The target is a DUF6907 domain-containing protein from Streptomyces.

Target sequence: MTAPRTVTVYTADHGDVTMPEPSWCTGVHPAEGYRVDIEHQAEEIELTVETPCHGPVVVAKAGLLQRPFAEIGPKAPLVMVEFDELHEYDSESLGGLLDSLVAWAIGPMHQLHERLRLLEDAQ

Starting minibinder sequence: GDKYIERIKMQIKFFKKLAEKYKDKSPEIVAFINSVIEEVKKKLYIFEKNGYTEREIYRFVQKIYAARRKIQRMIKEYEKENKGKGGKKKKNK

Predicted structure:
Amino acid sequence: MTAPRTVTVYTADHGDVTMPEPSWCTGVHPAEGYRVDIEHQAEEIELTVETPCHGPVVVAKAGLLQRPFAEIGPKAPLVMVEFDELHEYDSESLGGLLDSLVAWAIGPMHQLHERLRLLEDAQ
Amino acid sequence: GDKYIERIKMQIKFFKKLAEKYKDKSPEIVAFINSVIEEVKKKLYIFEKNGYTEREIYRFVQKIYAARRKIQRMIKEYEKENKGKGGKKKKNK
């Protein structure tokens, strides 16, 4: 059994903070933030659709996150889901959106849901 | 408590420092950060004057983290476009 990975992040209010680095985290932790704001982030999964006026646009993003030192909100792993701004569709591109939504739900979002459940069970 | 107000004020300080880091690198990133600072200042003024609920604070903190994530994406794209993958950093002056 290997030792857990760790990371050290310099914070403006607590100096160097050493913590476990989850395997799903990209490793990006901007320095000189505050300890309460430290966030582990997975690579985002994106929903991209074609639109009549602007071509391909990203209309949703999702990914694992965790703020282990949060004072507001949970410290446990979560999934963020972000739906973007208003976009306009004709009948063809709306059909494309519908197909893409279904594919995103049964594929990467389902996988993300399963990953979150596994992380919660490991708690 | 007032510790939540102090945490929001610290976010403004963080955003100002981040904008300074990119002032000569990306006007787009700086402009977005400055717009976030103005939104946070406006909401902070409202909270200080009118008070706030725990739900209002939590929702606003989520908006701050959403903004931080968008800034991180902008920085990632900036560095991708300006990364000298095959070359060494050129010496300035």
């Amino acid at each position: 059994m290997t030792a857990p990975r760790t990371v050290t992040v310099y914070t403006a209010d607590h100096g160097d903070v050493t913590m476990p680095e989850p395997s799903w985290c990209t490793g990006v932790h901007p320095a000189e933030g505050y300890r309460v704001d430290i966030e582990h982030q997975a690579e985002e999964i994106e929903l991209t659709v074609e639109t009549p006026c602007h071509g391909p646009v990203v209309v949703a993003k999702a990914g694992l996150l965790q703020r282990p030192f949060a004072e507001i909100g949970p410290k446990a792993p979560l999934v963020m889901v972000e739906f973007d701004e208003l976009h306009e569709y004709d009948s063809e591109s709306l059909g494309g959106l519908l197909d893409s939504l279904v594919a995103w739900a049964i594929g990467p979002m389902h996988q993300l849901h399963e990953r979150l459940r596994l992380l919660e069970d490991a708690q | 408590g007032d510790k939540y107000i102090e945490r929001i004020k610290m976010q403004i300080k963080f955003f100002k420092k981040l904008a300074e880091k990119y002032k000569d690198k990306s006007p787009e990133i700086v402009a977005f950060i400055n717009s976030v600072i103005e939104e946070v200042k406006k909401k902070l003024y409202i909270f200080e004057k009118n008070g706030y609920t725990e739900r209002e604070i939590y929702r606003f903190v989520q908006k701050i983290y959403a903004a931080r994530r968008k800034i991180q994406r902008m920085i990632k794209e900036y560095e991708k476009e300006n990364k000298g993958k095959g070359g060494k950093k050129k010496k300035n002056k």

All structures and effects described here are computed predictions, and none has been confirmed by experiment.

What happens when the starting binder takes F14Y in helix 1 and Y65R in helix 3?

Result: The pair is predicted to be helpful, and this candidate becomes the current lead. Tyr14 keeps the phenylalanine's contact with target Gly33 and adds one with Tyr34. Arg65 gives up the tyrosine's hydrogen bond to target Asp37 and bonds to the backbone of Ile72 instead, while still lying against the like-charged Arg67. Binder Tyr58 loses touch with target Gly73. Either mutation could account for the gain.

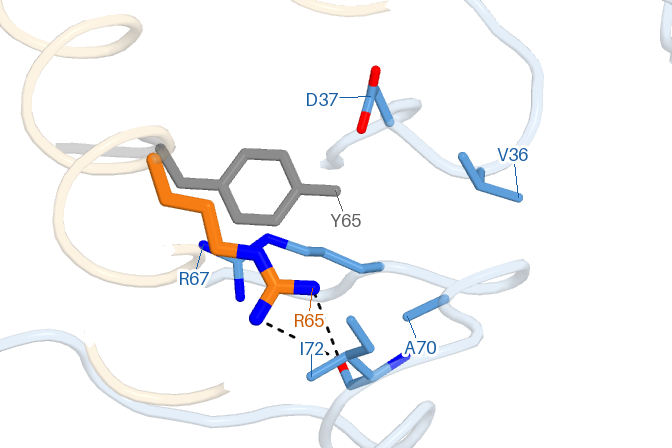
Y65R near target Asp37, Arg67 and Ile72, with the old side chain in gray, the new one in orange and target residues in blue. Dashes in these pictures mark polar contacts in a single prediction; the discussion ignores those that don't recur across predictions.

How does the current lead respond to R68E and K70E, both in helix 3?

Result: These charge reversals are predicted to be very harmful. Arg68 forms a salt bridge with target Asp37, whereas Glu68 finds no steady partner, and Glu70 only grazes target Lys61. Binder Arg7 switches from target Glu71 to Asp37, and Gln11 loses its hydrogen bond to Asp37. Replacing that aspartate's positive partner with another acid is the likeliest cause.

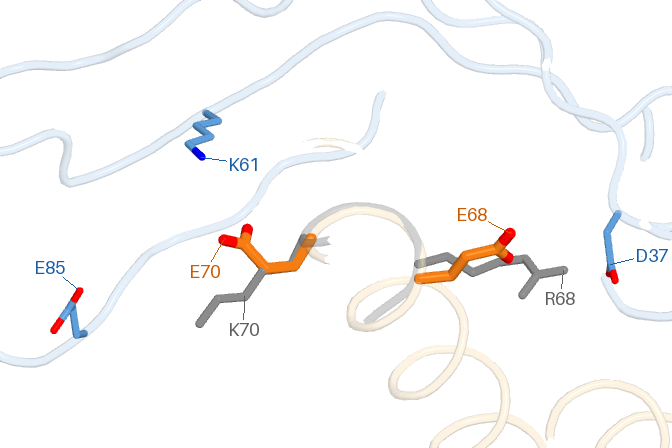
R68E and K70E with target Asp37, Lys61 and Glu85.

What if two helix 3 positions become leucine, through R69L and Q72L?

Result: The prediction is strongly harmful, with no reliable placement of the binder on the target. In the current lead, Arg69 rests on target Met80 and Gln72 hydrogen-bonds to target Gln41. Leucine can neither make that bond nor complement the acids nearby, which may explain the loss.

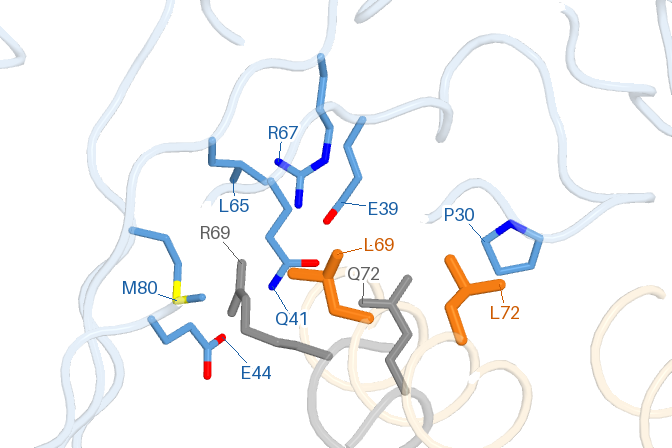
R69L and Q72L among target Glu39, Gln41, Glu44 and Met80.

How does a candidate fare with R7E in helix 1, plus R65V and R73K in helix 3?

Result: It is predicted to suffer great harm, and its docking is too uncertain to read. The lost arginines all have polar partners on the target: Arg7 pairs with Glu71, Arg65 bonds to the Ile72 backbone, and Arg73 bridges Glu44 and Glu82. Glutamate reverses the charge, valine has no side-chain donor and lysine has less reach, so any of them could contribute.

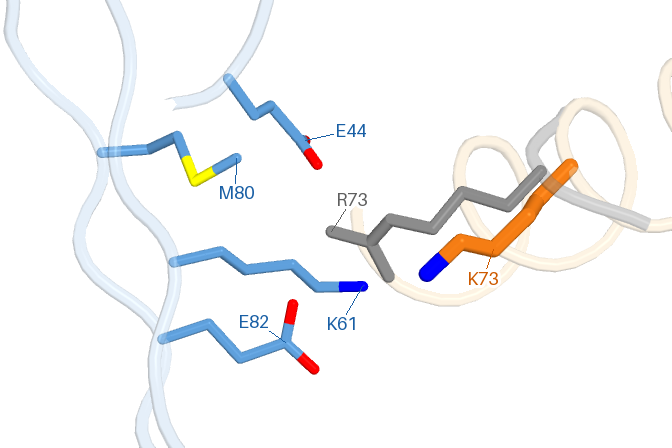
R73K beside target Glu44, Lys61 and Glu82.

What is the effect of R7W, M10K and K17M, all along helix 1?

Result: A helpful effect is predicted, making this the current lead. Trp7 trades the arginine's contacts with target Val36 and Glu71 for a hydrogen bond to Asp37 and packing against Ile72. Lys10 stays on target Tyr34 without the methionine's backbone hydrogen bond, and binder Tyr14 slips off Tyr34. Met17 leans on target Glu32 where lysine had a salt bridge. Tryptophan's combination of a donor and a broad nonpolar face plausibly suits this site, although its share of the gain is not isolated.

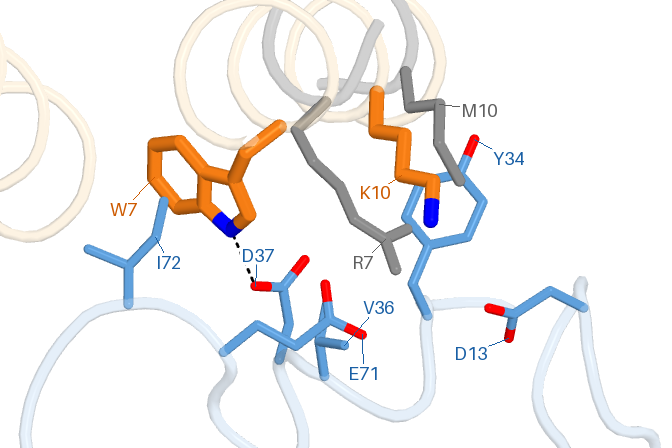
R7W and M10K with target Tyr34, Val36, Asp37, Glu71 and Ile72.

Where do K10R in helix 1 and R65H in helix 3 leave the design?

Result: Together they are predicted to be harmful. Arg10 remains on target Tyr34 and adds a salt bridge to Glu71. His65 hydrogen-bonds to target Arg67 but lacks the bond to the Ile72 backbone. That loss may outweigh the additions, so a new salt bridge does not guarantee a better candidate.

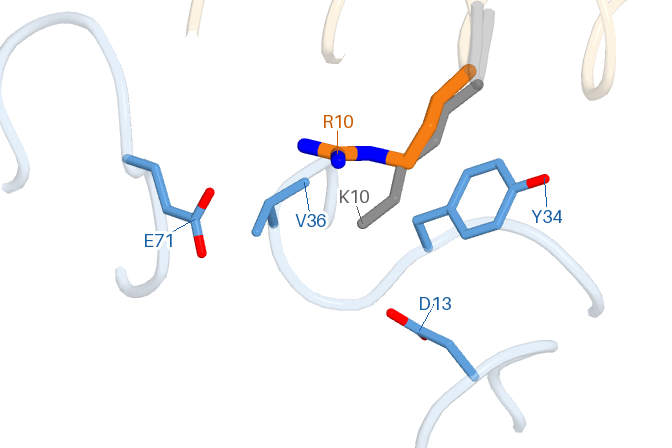
K10R near target Tyr34 and Glu71.

What follows from K10Y and K13M in helix 1, combined with R65E in helix 3?

Result: This set is predicted to be severely harmful, and no dependable complex emerges. In the current lead, Lys10 lies against target Tyr34 and Lys13 just brushes it. Glu65 might seem a natural partner for target Arg67, but it cannot donate a hydrogen bond to the Ile72 backbone. The candidate also sheds three positive charges opposite a largely acidic surface, another possible cause.

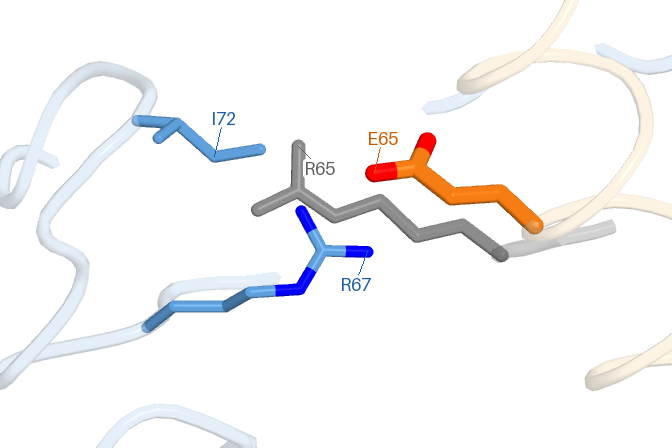
R65E with target Arg67 and Ile72.

How do R65F and R69L, a turn apart in helix 3, affect the current lead?

Result: The predicted effect is very harmful. Phe65 still packs against target Arg67 and Leu69 against Met80, and both shed a like-charge encounter with Arg67. However, the bond to the target's Ile72 backbone disappears along with two positive charges. Nonpolar packing alone appears insufficient at this pair of positions.

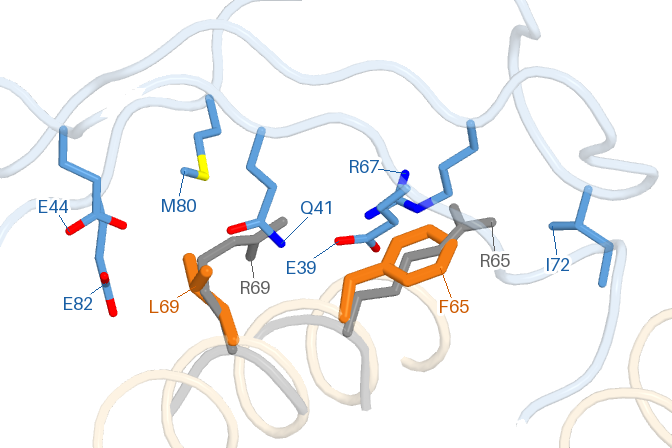
R69L and R65F with target Glu39, Glu44, Arg67, Ile72 and Met80.

What comes of Y4I and K13R in helix 1, together with Y58D in helix 3?

Result: The trio is predicted to be harmless, with no real gain, and the current lead stays. Ile4 covers target Ile72 as the tyrosine does, while Asp58 abandons that residue. Arg13 turns a faint contact with target Tyr34 into a hydrogen bond. These positions may be tolerant, or the gain and loss may cancel.

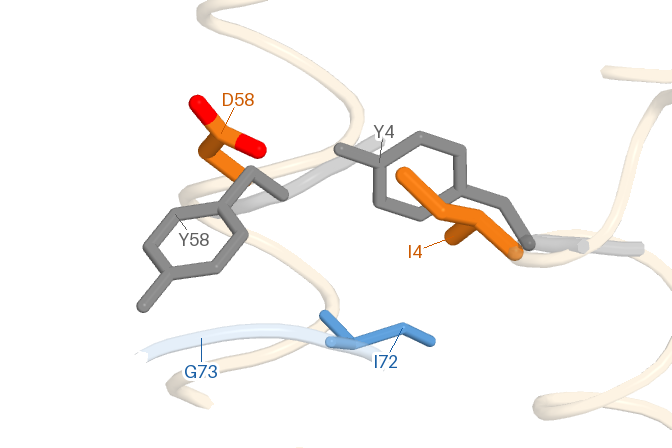
Y4I and Y58D near target Ile72 and Gly73.

What happens when helix 3 carries R65E, R68Y and R73Y?

Result: Great harm is predicted, and the binder's position becomes uncertain. The mutations remove the Arg65 bond to the target's Ile72 backbone, the Arg68 salt bridge to Asp37, and the Arg73 bridges to Glu44 and Glu82. Tyrosine can hydrogen-bond but offers no positive charge, so the helix probably no longer complements these acids.

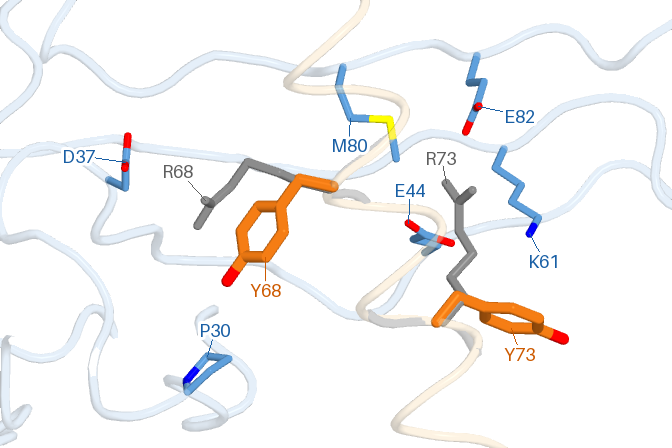
R73Y and R68Y, overlaid on the earlier design's pose, with target Asp37, Glu44 and Glu82.

What do I8L in helix 1 and F47Y in helix 2 do?

Result: These conservative mutations are predicted to be helpful, and the candidate takes over as the current lead. Neither position has a steady target contact before or after, so the contacts do not explain the gain. An effect on the binder's own helix packing is one possibility.

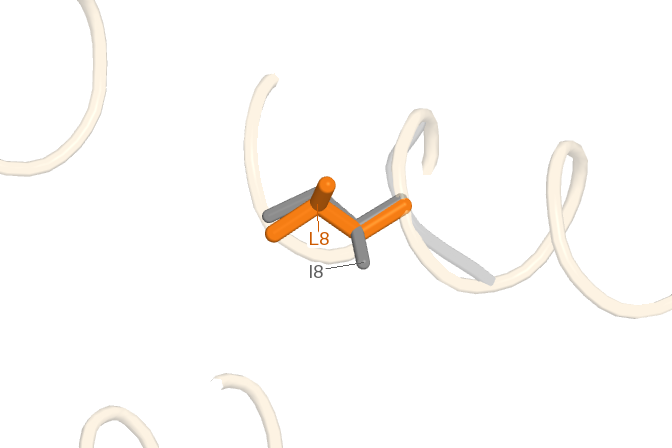
I8L, with no target residue near enough to draw.

How does the design respond to K76M in helix 3 and K91M in the tail?

Result: Both together are predicted to be harmless, leaving the current lead in place. Lys76 only skims target Glu43, and Met76 makes no steady contact. Position 91 has no lasting partner in either form. These peripheral charges seem to matter little.

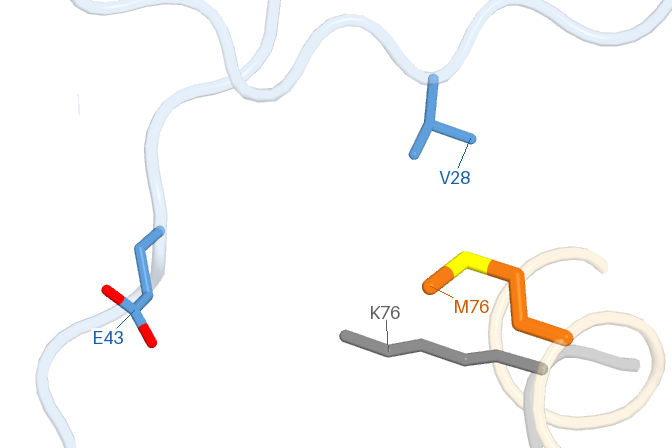
K76M near target Val28 and Glu43.

What is the outcome of R65Q and Q72H in helix 3, with K91W in the tail?

Result: The combination is predicted to be harmful. Gln65 stays against target Arg67 but misses the Ile72 backbone. His72 packs on target Pro30 in place of the hydrogen bond to Gln41, and Trp91 makes no steady contact. Binder Arg69, which in the current lead bridges target Glu39 and Glu44, loses both, and Val61 leaves target Ile72. The damage seems to spread along helix 3.

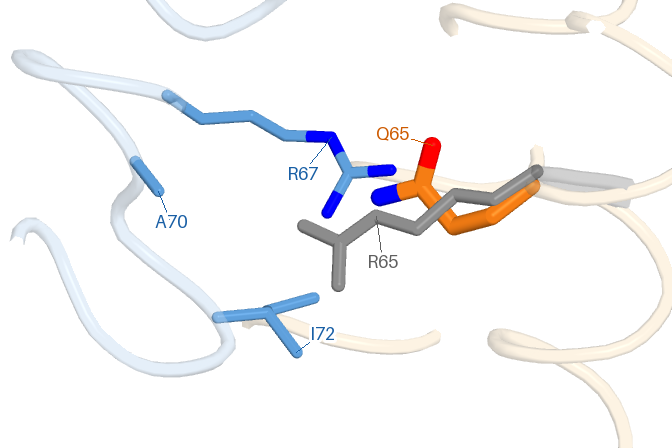
R65Q with target Arg67, Ala70 and Ile72.

How does a candidate with M17H in helix 1 and V61K in helix 3 compare?

Result: It carries a predicted harmful effect. His17 keeps the packing against target Glu32 and adds a hydrogen bond. The binder's new Lys61 still touches target Ile72, but Tyr58 no longer does. A charged side chain may sit poorly in this nonpolar cluster. Tyr58 contact is also lost in the harmless Y58D candidate, so that loss alone is a weak explanation.

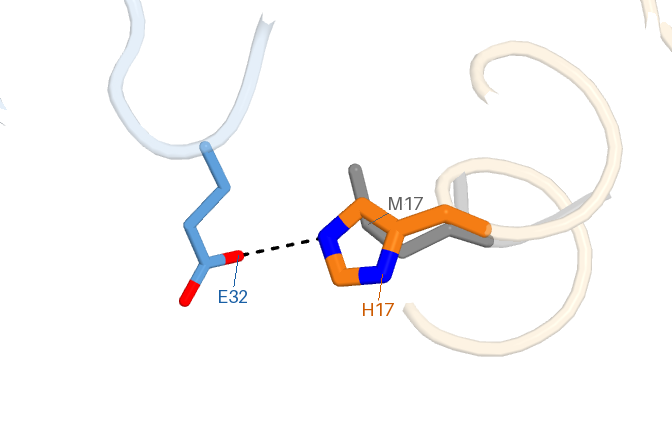
M17H beside target Glu32.

What about K3H in helix 1 alongside A66N in helix 3?

Result: The prediction here is harmful. Lys3 packs against target Ile72, whereas His3 hydrogen-bonds to Glu71 instead. Position 66 only brushes target Glu82 as either alanine or asparagine. Reduced cover on Ile72 could be responsible, as could asparagine's weaker tendency to form a helix.

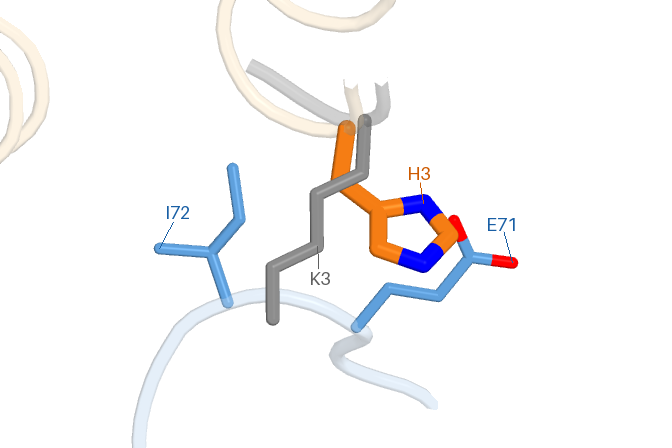
K3H with target Glu71 and Ile72.

What changes with W7Y in helix 1 and K93E at the end of the chain?

Result: These mutations are predicted to be harmful. Tyr7 retains the hydrogen bond to target Asp37 and the packing on Ile72, and also touches Val36. Binder Lys10 gains a salt bridge to target Asp13 and Tyr14 meets Glu32, while Lys3 leaves Ile72. Position 93 has no steady partner. The contacts give no clear reason for the decline.

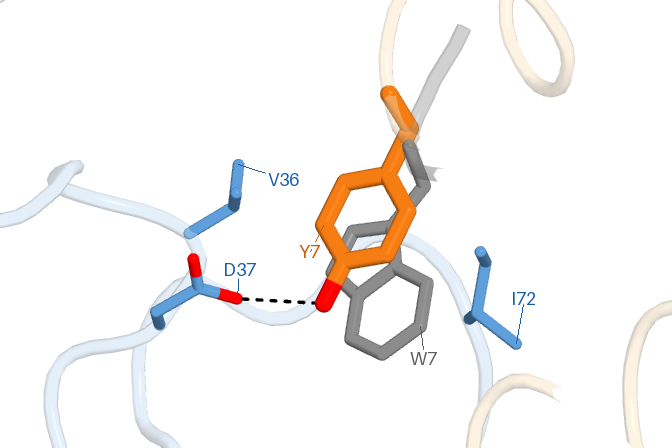
W7Y with target Val36, Asp37 and Ile72.

How does the current lead take Q11N in helix 1, plus Y58F and R73K in helix 3?

Result: Though conservative, the set is predicted to be harmful. The shorter Asn11 hardly reaches target Asp37, losing the glutamine's hydrogen bond, while Phe58 keeps the packing on Ile72. Lys73 loses the salt bridges to target Glu44 and Glu82 yet stays near the like-charged Lys61. Binder Arg69 also parts from Glu44. Reach and geometry seem to matter as well as charge.

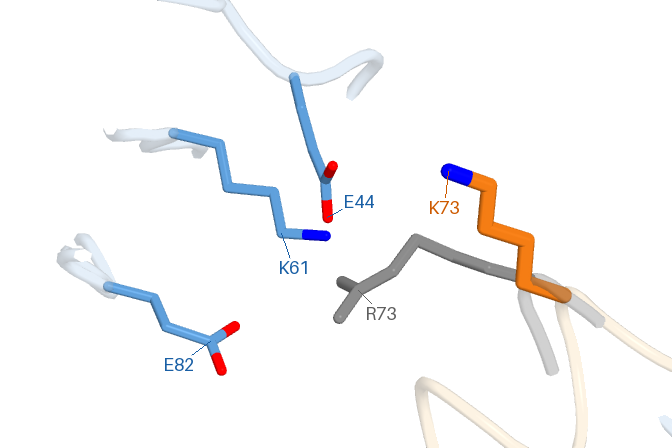
R73K with target Glu44, Lys61 and Glu82.

What results from R65Y, R69E and K76E, all in helix 3?

Result: A strongly harmful effect is predicted. Tyr65 rests on target Arg67 without bonding to the Ile72 backbone. Glu69 hydrogen-bonds to target Gln41 but faces Glu39 and Glu44, turning two salt bridges into likely repulsions. Glu76 merely grazes target Val28. Binder Gln72 loses its bond to Gln41, and Tyr58 leaves Ile72. The charge reversal at 69 is the clearest suspect.

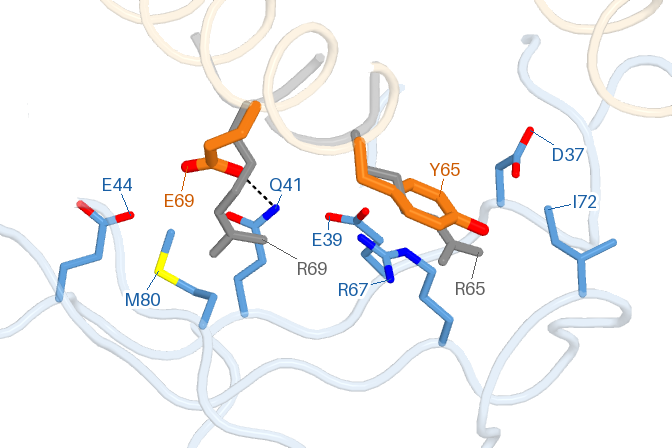
R69E and R65Y with target Glu39, Gln41, Glu44, Arg67 and Ile72.

What is the effect of W7Y in helix 1, S35K in helix 2 and R65Y in helix 3?

Result: This candidate is predicted to be very harmful. Tyr7 again contacts target Val36, Asp37 and Ile72, and Lys35 has no steady partner. Tyr65 lacks the bond to the target's Ile72 backbone, and binder Lys3 and Tyr58 both leave that residue. New links from binder Lys10 to target Asp13 and Tyr34 do not compensate. The decline exceeds that of the other W7Y candidate, which suggests R65Y, though S35K cannot be excluded.

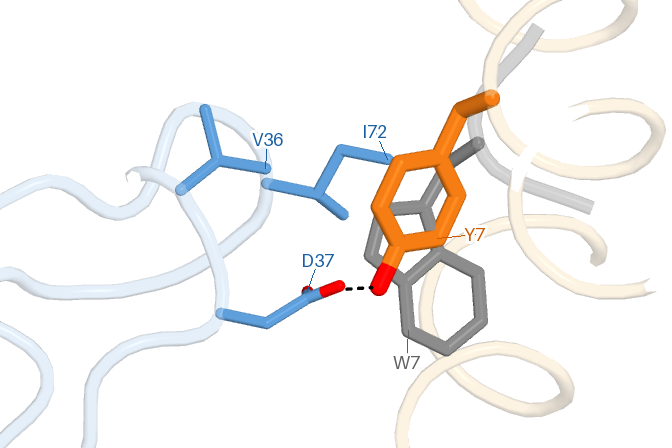
W7Y beside target Val36, Asp37 and Ile72.

The best design overall is the current lead, carrying R7W, I8L, M10K, F14Y, K17M, F47Y and Y65R. It is predicted to be far better than the start, with a confidently modelled interface.

Final sequence: GDKYIEWLKKQIKYFKMLAEKYKDKSPEIVAFINSVIEEVKKKLYIYEKNGYTEREIYRFVQKIRAARRKIQRMIKEYEKENKGKGGKKKKNK

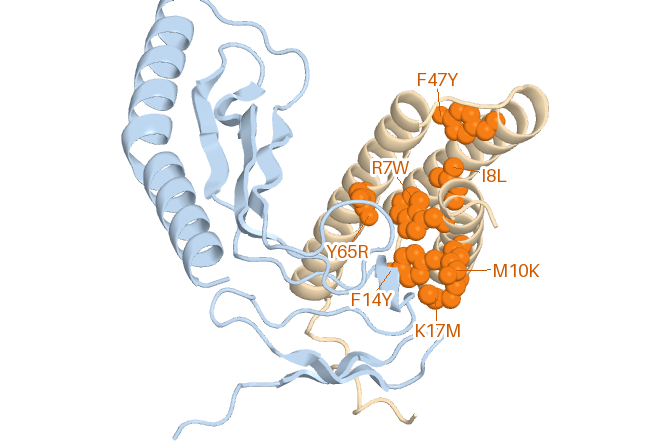
The final complex, with the target in pale blue, the binder in pale orange and side chains that differ from the start as orange spheres.

Against this target, the predictions favor long, positively charged side chains along binder helix 3. Arg68 pairs with target Asp37, Arg69 with Glu39 and Glu44, and Arg73 with Glu44 and Glu82, while Gln72 hydrogen-bonds to Gln41. Arg65 donates to the target's Ile72 backbone despite the neighboring Arg67. Every candidate that replaces one of these arginines fares worse, although each carries other mutations too.

On helix 1, the predictions favor tryptophan at 7, spanning target Asp37 and Ile72, and glutamine at 11, long enough to reach Asp37. Binder Lys3, Tyr4, Tyr58 and Val61 complete the cover over target Ile72, while Lys10, Tyr14 and Met17 lie along the target loop from Glu32 to Tyr34. Binder positions 4, 13, 58, 76 and 91 appear more forgiving.

The predictions argue against acidic or purely nonpolar replacements for the helix 3 arginines, against shortening side chains that must reach an acid, and against judging a mutation only by the contacts it adds.